Scientist: A proline near the target's C-terminus sits among side chains from two binder helices. The target is a cupin domain-containing protein from Lactobacillales.

Target sequence: MAFDFSDRGKKPVVENIVDWTKANENFRTTVWTGEKLQMTLMTIEPDDEMGLEVHKGIDQLYVIVSGNGTCQVGPAKDNFEVETEISEFSAVFVPANMWHNIINKGSEPLKMYTLYSDTDHLPGTVHKTREEAENDPNEQH

Starting minibinder: LSPAVRRFIAQLADVFGVSERLAERVARNFVARLGEDQIPFGARVLESLRGLSPQEKQRRFYEAQMAEARRLAQ

The two are predicted to dock like this:
């Protein structure tokens, strides 16, 4: 079973979101960039994390497909209103301008898909690792 | 913003098919890292990306910026 991981945004796409997400091996694969909606697939390796960040003016939804982790969301870097365990089919809604992180303290890859209420990554952005994402000049604010 | 930066933002938006909001963020990061005097370099790179897939466009733009930053730092 081979999935098309290219960014097919602005065209209609129908995929099994669970199998698509599980097939992703990159930290981030941007698979659909529309005018007002962007989807990425993410894999966070054991003992790694998404990285504490905030997105100005953009709501986000993360849906866990497999694995387990800890979710942190709050108005400041050191003030989390939410700090809770997440697992298969947990939905994490992050309001615009809130700090958030997802941490994998388990032994399995944590796989999720993400939706952004506006474009945050250049179309087709791929990061093999979190380090690559942190070093990407196109990702910084 | 200078006229050169504004044209660069518009070019970025056009080449990547993205809003000027995202294009402006990317342009500001480019200028902060490489300098406004590198906009002609960036513009030439952007023109070379036309017609490529989204993944190839962002990869080449990323790599070009990293390579130029290394060259300027020597």
């Amino acid at each position: 079973m081979a999935f098309d991981f290219s960014d097919r945004g602005k065209k209609p796409v129908v995929e099994n979101i669970v199998d698509w997400t599980k097939a992703n091996e990159n930290f981030r694969t941007t698979v659909w960039t529309g005018e007002k909606l962007q989807m990425t697939l993410m894999t966070i390796e054991p003992d790694d994390e998404m990285g504490l960040e905030v997105h100005k003016g953009i709501d986000q939804l993360y849906v866990i497909v497999s694995g387990n982790g800890t979710c942190q969301v709050g108005p400041a870097k050191d003030n989390f209103e939410v700090e809770t365990e997440i697992s298969e089919f947990s939905a994490v809604f992050v309001p615009a301008n809130m700090w958030h992180n997802i941490i994998n303290k388990g032994s399995e890859p944590l796989k999720m898909y993400t939706l952004y209420s506006d474009t945050d990554h250049l179309p087709g952005t791929v990061h093999k690792t979190r380090e690559e994402a942190e070093n990407d000049p196109n990702e910084q604010h | 913003l200078s006229p050169a930066v504004r044209r660069f933002i518009a070019q970025l938006a056009d080449v990547f098919g993205v809003s000027e909001r995202l294009a402006e963020r990317v342009a500001r990061n480019f200028v902060a890292r490489l300098g406004e005097d590198q906009i002609p370099f960036g513009a030439r790179v952007l023109e070379s990306l036309r017609g490529l897939s989204p993944q190839e466009k962002q990869r080449r733009f990323y790599e070009a910026q990293m390579a130029e930053a290394r060259r300027l730092a020597q």

Colleague: All structures and binding effects discussed here come from computation, with none measured experimentally.

Scientist: What do Gln58Leu and Tyr62Leu do together in binder helix 4? Gln58 touches target Leu122, Gly124 and Thr125, while Tyr62 rests against Asp136 and Pro137.

Colleague: The pair is expected to hurt, so the start remains the parent, the design we build on. Leu58 cannot keep glutamine's hydrogen bond to the target's Gly124 backbone, Leu62 only grazes the target, and binder Gln55 loses its contacts. Either mutation could be responsible.

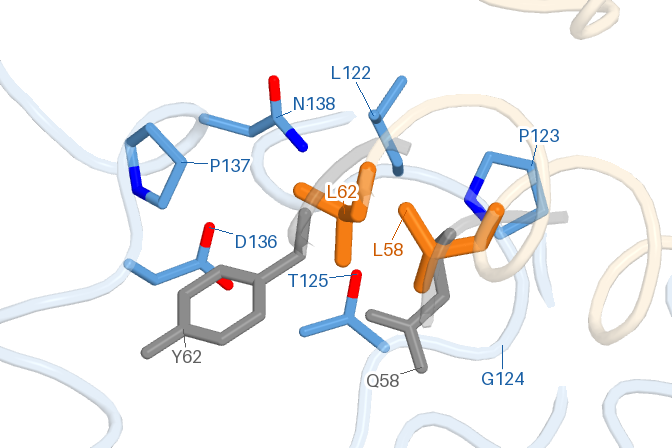
Gln58Leu and Tyr62Leu near target Gly124 and Asp136, with old side chains gray, new ones orange and target residues blue. Dashes in these pictures mark polar contacts in a single prediction; the description keeps to bonds found in a majority of the models.

Scientist: Gln65, also in helix 4, touches target Pro137 and hydrogen-bonds to Asn138. What about Gln65Ser?

Colleague: That design is a far poorer predicted binder. Serine makes no lasting contact, probably because it is too short to reach.

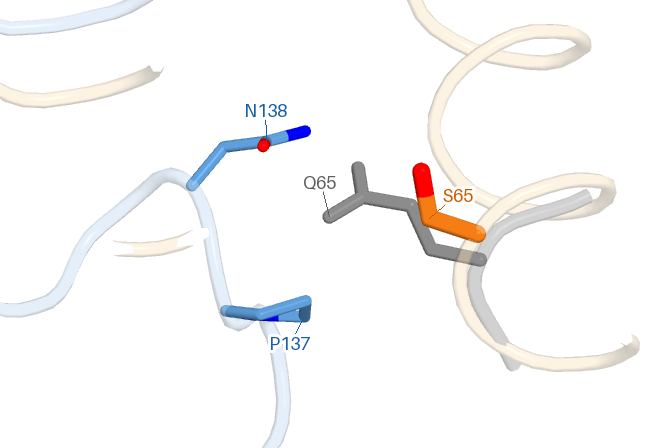
Gln65Ser beside target Pro137 and Asn138.

Scientist: And Arg33Thr, where helix 2 leans on target Pro137?

Colleague: It is predicted to be neutral and is not kept. Threonine just brushes the proline, and binder Gln65 loses that contact too, hinting that Gln65 matters more for its hydrogen bond.

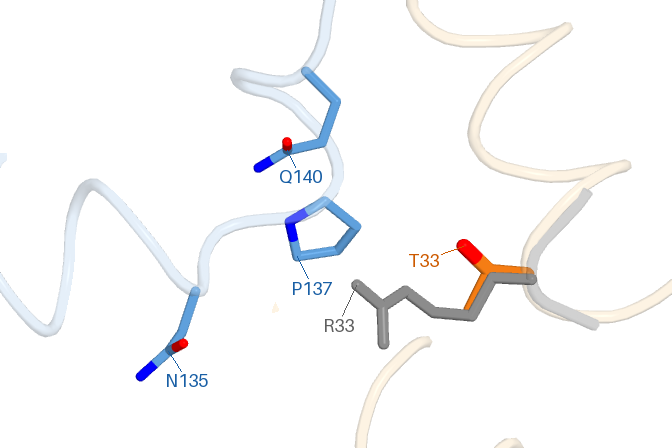
Arg33Thr near target Pro137.

Scientist: Met66 meets the same proline from helix 4. Suppose Arg33Leu comes with Met66Leu?

Colleague: The combination is predicted to be beneficial and becomes the parent. Both leucines contact Pro137, whose nonpolar ring plausibly suits them, though neither can be credited alone. Binder Tyr62 also gains a hydrogen bond to the target's Glu132 backbone, and Gln58 switches its bond from target Gly124 to Asp136.

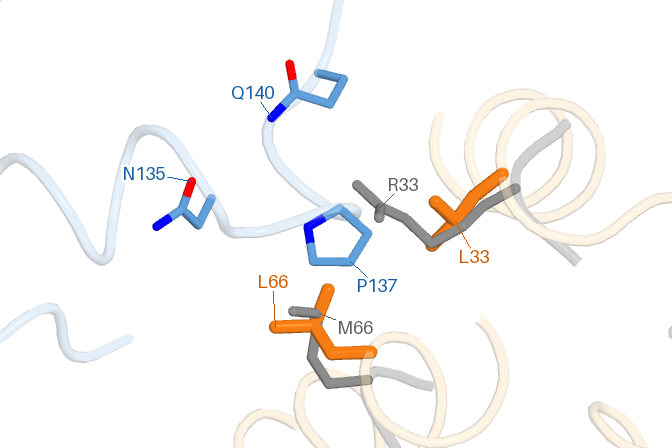
Arg33Leu and Met66Leu around target Pro137.

Scientist: Arg21 in helix 2 forms a salt bridge with target Asp118 and hydrogen bonds with Thr119. How does Arg21Asn fare?

Colleague: It is predicted to be damaging. Those contacts vanish, presumably because asparagine lacks both the reach and the charge.

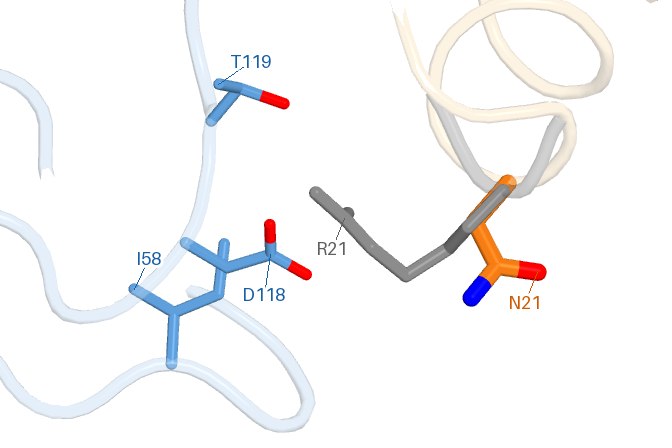
Arg21Asn near target Asp118 and Thr119.

Scientist: Its neighbour Leu22 lies against target Thr119 and Leu122, and Leu66 against Pro137. What of Leu22Gln with Leu66Phe?

Colleague: They are expected to hurt badly. Gln22 bonds to the target's Asp120 backbone but leaves Leu122, Phe66 loses the proline, and binder Arg25 loses its salt bridge. Disruption of both nonpolar patches may explain it.

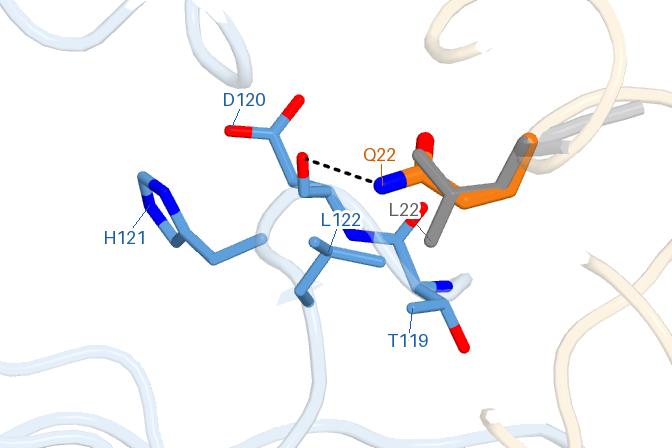
Leu22Gln near target Asp120 and Leu122.

Scientist: Arg25 in helix 2 makes that bridge to target Asp120, bonds to the Asp120 and Asn138 backbones, and touches His141. What if Arg25Ser joins Gln65Leu, which replaces another Asn138 partner?

Colleague: Predicted binding is much poorer. Ser25 bonds only to target Gln140, and Leu65 keeps Pro137 without bonding to Asn138. Both polar losses probably contribute.

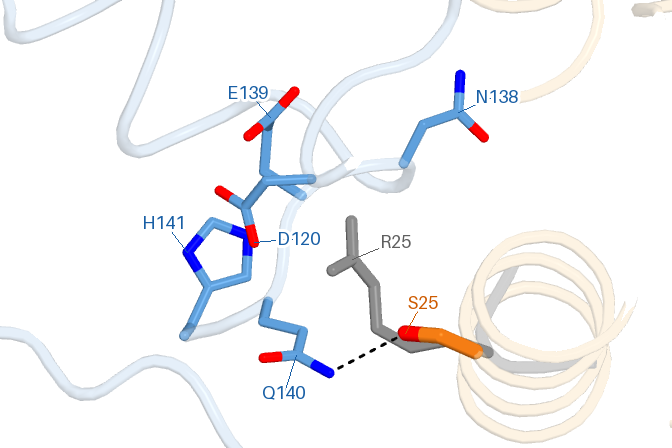
Arg25Ser near target Asp120, Asn138 and Gln140.

Scientist: How about Leu22Val alone, facing target Thr119 and Leu122?

Colleague: It is predicted to be deleterious. Valine keeps Thr119 but seems too short for Leu122, and binder Arg21 loses a hydrogen bond to Thr119.

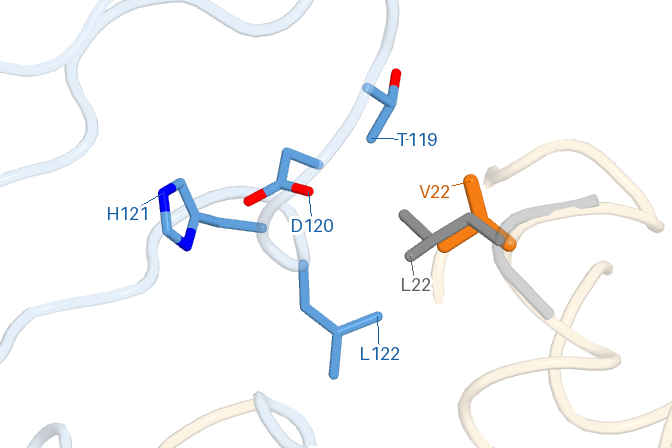
Leu22Val beside target Thr119 and Leu122.

Scientist: Pro54 in helix 4 touches target Asp7 and Pro123. What does Pro54Leu do?

Colleague: It is predicted to be tolerated, without displacing the parent. Leucine touches the same residues, so the ring appears dispensable.

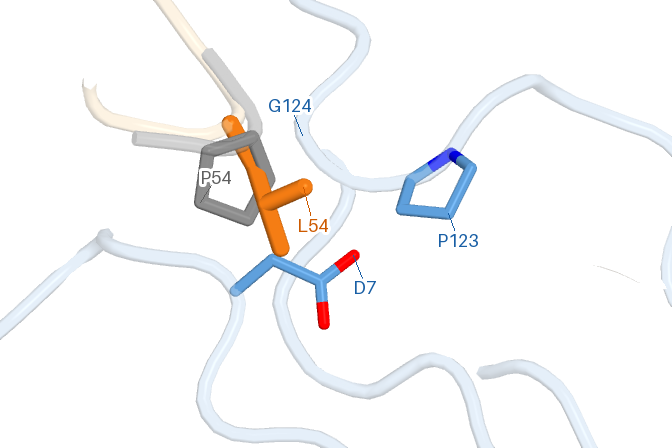
Pro54Leu near target Asp7 and Pro123.

Scientist: And Pro54Lys there, with Gln58Asn? The parent's Gln58 touches target Leu122 and Thr125 and bonds to Asp136.

Colleague: Predicted binding hardly moves, and the parent stays. Lys54 forms a salt bridge with target Asp7, while Asn58 bonds to Thr125 and the Pro123 backbone. These gains may merely offset leaving Leu122 and Asp136.

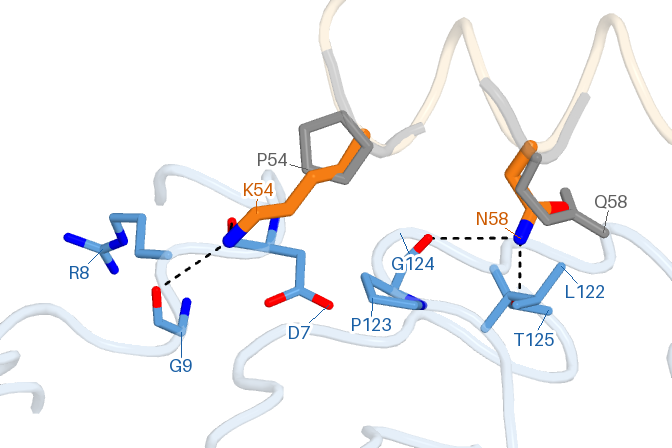
Pro54Lys and Gln58Asn near target Asp7, Pro123 and Thr125.

Scientist: Consider Arg25Tyr, at the bridge to target Asp120, with Phe61Tyr, where helix 4 rests on Asn138.

Colleague: That design is a far poorer predicted binder. Tyr61 keeps its contact, but Tyr25 bonds to the target's Glu139 and Gln140 backbones instead, and binder Leu22 loses Leu122. The missing arginine network is the likelier cause.

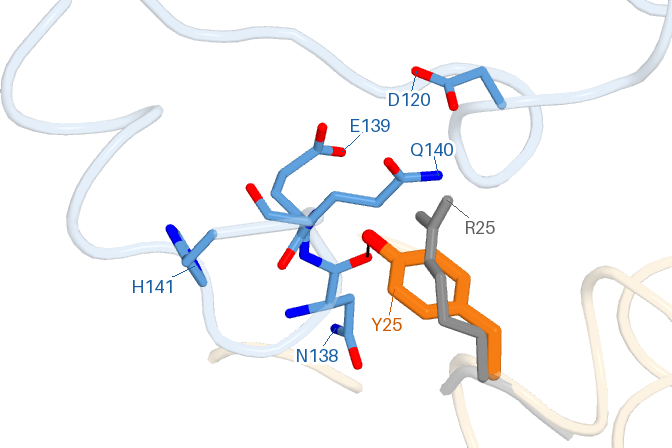
Arg25Tyr near target Asp120, Glu139 and Gln140.

Scientist: What happens with Leu22Phe, against target Thr119 and Leu122?

Colleague: It is predicted to be neutral and is not adopted. The ring keeps both and adds target Asp120 and His121, while binder Arg21 loses its Thr119 hydrogen bonds. Taken with valine and glutamine, this suggests that reaching Leu122 is what counts.

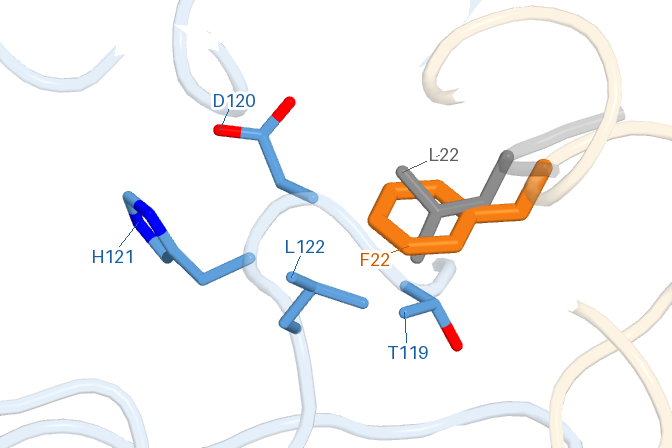
Leu22Phe beside target Thr119, Asp120, His121 and Leu122.

Scientist: And Phe61Trp, at the contact with target Asn138?

Colleague: It is expected to make little difference, leaving the parent in place. Tryptophan trades packing for a hydrogen bond to Asn138, apparently an even exchange.

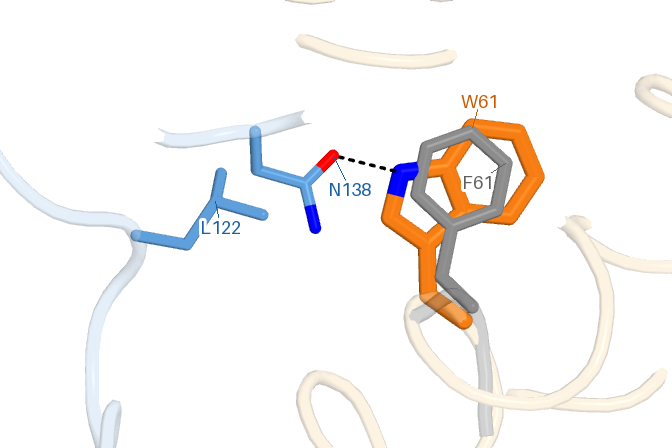
Phe61Trp near target Leu122 and Asn138.

Scientist: What about Arg25Thr with Leu33Trp, replacing partners of target Asp120 and Pro137 respectively?

Colleague: Together they are predicted to be severely damaging. Trp33 still meets the proline, but Thr25 only touches target Gln140, so suspicion again falls on losing arginine.

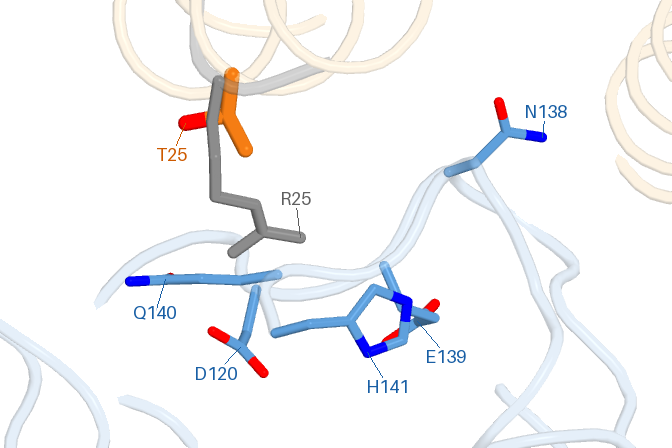
Arg25Thr near target Asp120 and Gln140.

Scientist: And Arg25Gly with Gln58Leu, where the old side chains bond to target Asp120 and Asp136?

Colleague: This is expected to hurt greatly. Glycine scarcely reaches the target and may loosen the helix. Leu58 keeps target Leu122 and Thr125 but loses the hydrogen bond. Their shares cannot be separated.

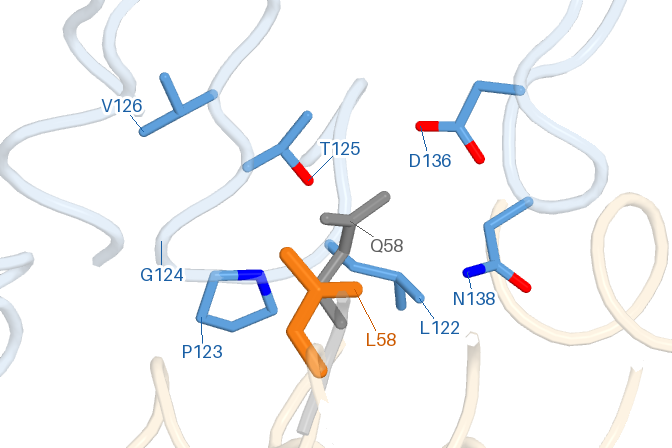
Gln58Leu near target Leu122, Thr125 and Asp136.

Scientist: Arg21 pairs with target Asp118, and Leu22 covers Thr119 and Leu122. How do Arg21Gly and Leu22Gln compare?

Colleague: They give a much poorer predicted binder. Gly21 holds nothing, Gln22 keeps only Thr119, and binder Arg25 loses its salt bridge, as it did in the other Gln22 design. These neighbours may support one another.

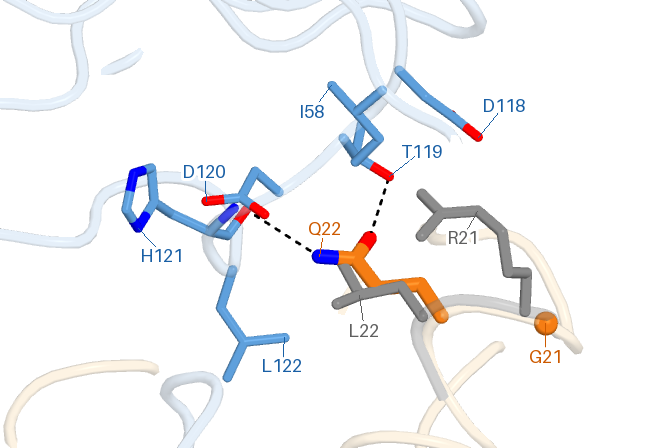
Arg21Gly and Leu22Gln near target Asp118, Thr119 and Leu122.

Scientist: The parent's Tyr62 lies along target Asn135, Asp136 and Pro137 and bonds to the Glu132 backbone. What does Tyr62Arg do?

Colleague: It is predicted to be advantageous, and this design becomes the parent. Arginine forms a salt bridge with target Asp136 and bonds to the Val126 backbone, while binder Gln58 returns from Asp136 to Gly124. A long, positive side chain likely suits this acidic spot better than a ring.

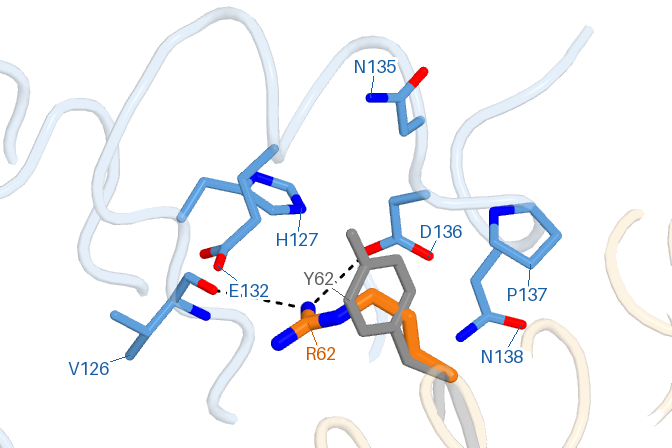
Tyr62Arg near target Val126, Glu132 and Asp136.

Scientist: From there, what about Arg62Asn with Gln55His? Gln55 in helix 4 bonds to the target's Phe5 backbone and touches Gly124 and Val126.

Colleague: The pair is predicted to be strongly deleterious. Asn62 hydrogen-bonds to target Asp136 but loses the salt bridge and the Val126 bond. His55 bonds to Gly124 instead of Phe5, and binder Pro54 leaves target Asp7. Lost charge and reach could both matter.

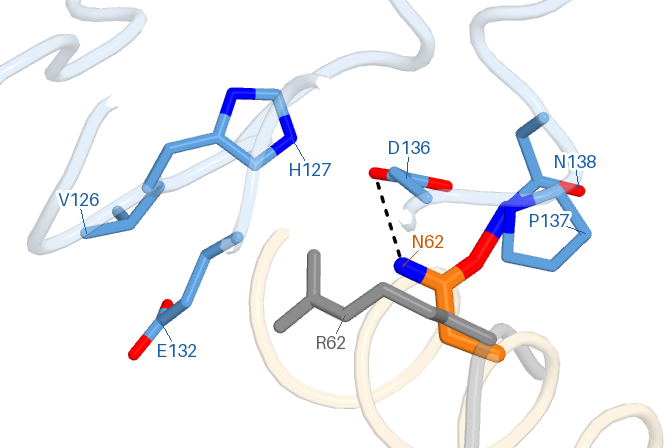
Arg62Asn near target Val126 and Asp136.

Scientist: And Phe8Leu in helix 1 with Arg70Ala in helix 4? Neither old residue has a stable target contact.

Colleague: They are predicted to be tolerated but are not retained. Neither replacement engages the target, which probably explains it.

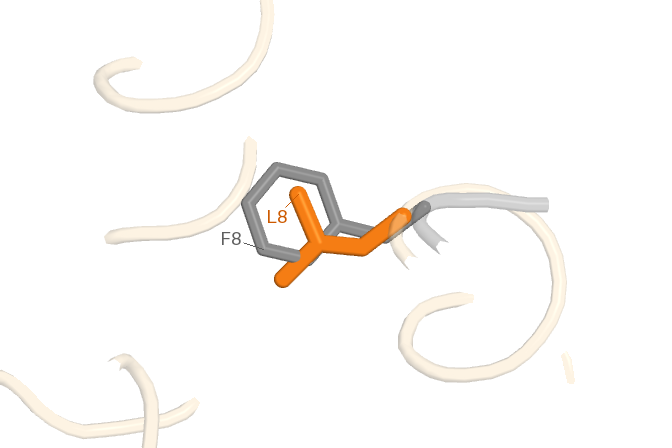
Phe8Leu, with no target residue near enough to show.

Scientist: Which design comes out best overall?

Colleague: The one carrying Arg33Leu, Tyr62Arg and Met66Leu, a far better predicted binder than the start, with a confidently modelled interface.

Its sequence: LSPAVRRFIAQLADVFGVSERLAERVARNFVALLGEDQIPFGARVLESLRGLSPQEKQRRFREAQLAEARRLAQ

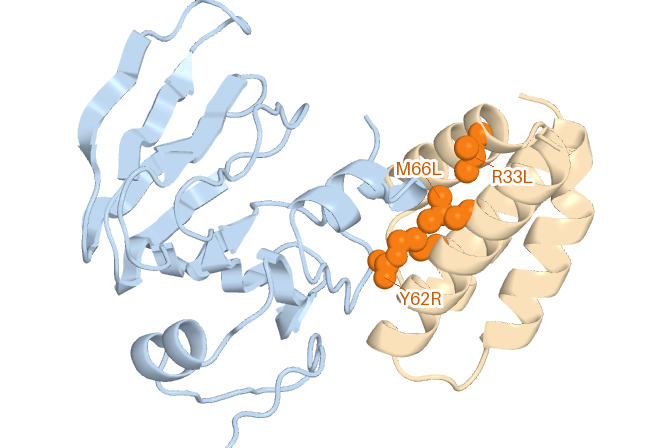
The final complex, with the target pale blue, the binder pale orange, and the Arg33Leu, Tyr62Arg and Met66Leu side chains as orange spheres.

Scientist: So what does this target want from a binder?

Colleague: The predictions favor arginines at binder positions 21, 25 and 62, pairing with target Asp118, Asp120 and Asp136 while also bonding to loop backbone. Every design lacking Arg25 fares far worse, although each carries a second mutation. They also favor glutamine at 65 to reach target Asn138, leucine or phenylalanine at 22 to cover Leu122, and leucines at 33 and 66, taken together, around Pro137. Binder positions 54 and 61 allow some variation, though extra contacts need not help. What the predictions discourage is shortening the long polar side chains at 21, 25, 62 and 65, removing those positive charges, or making position 22 small or polar.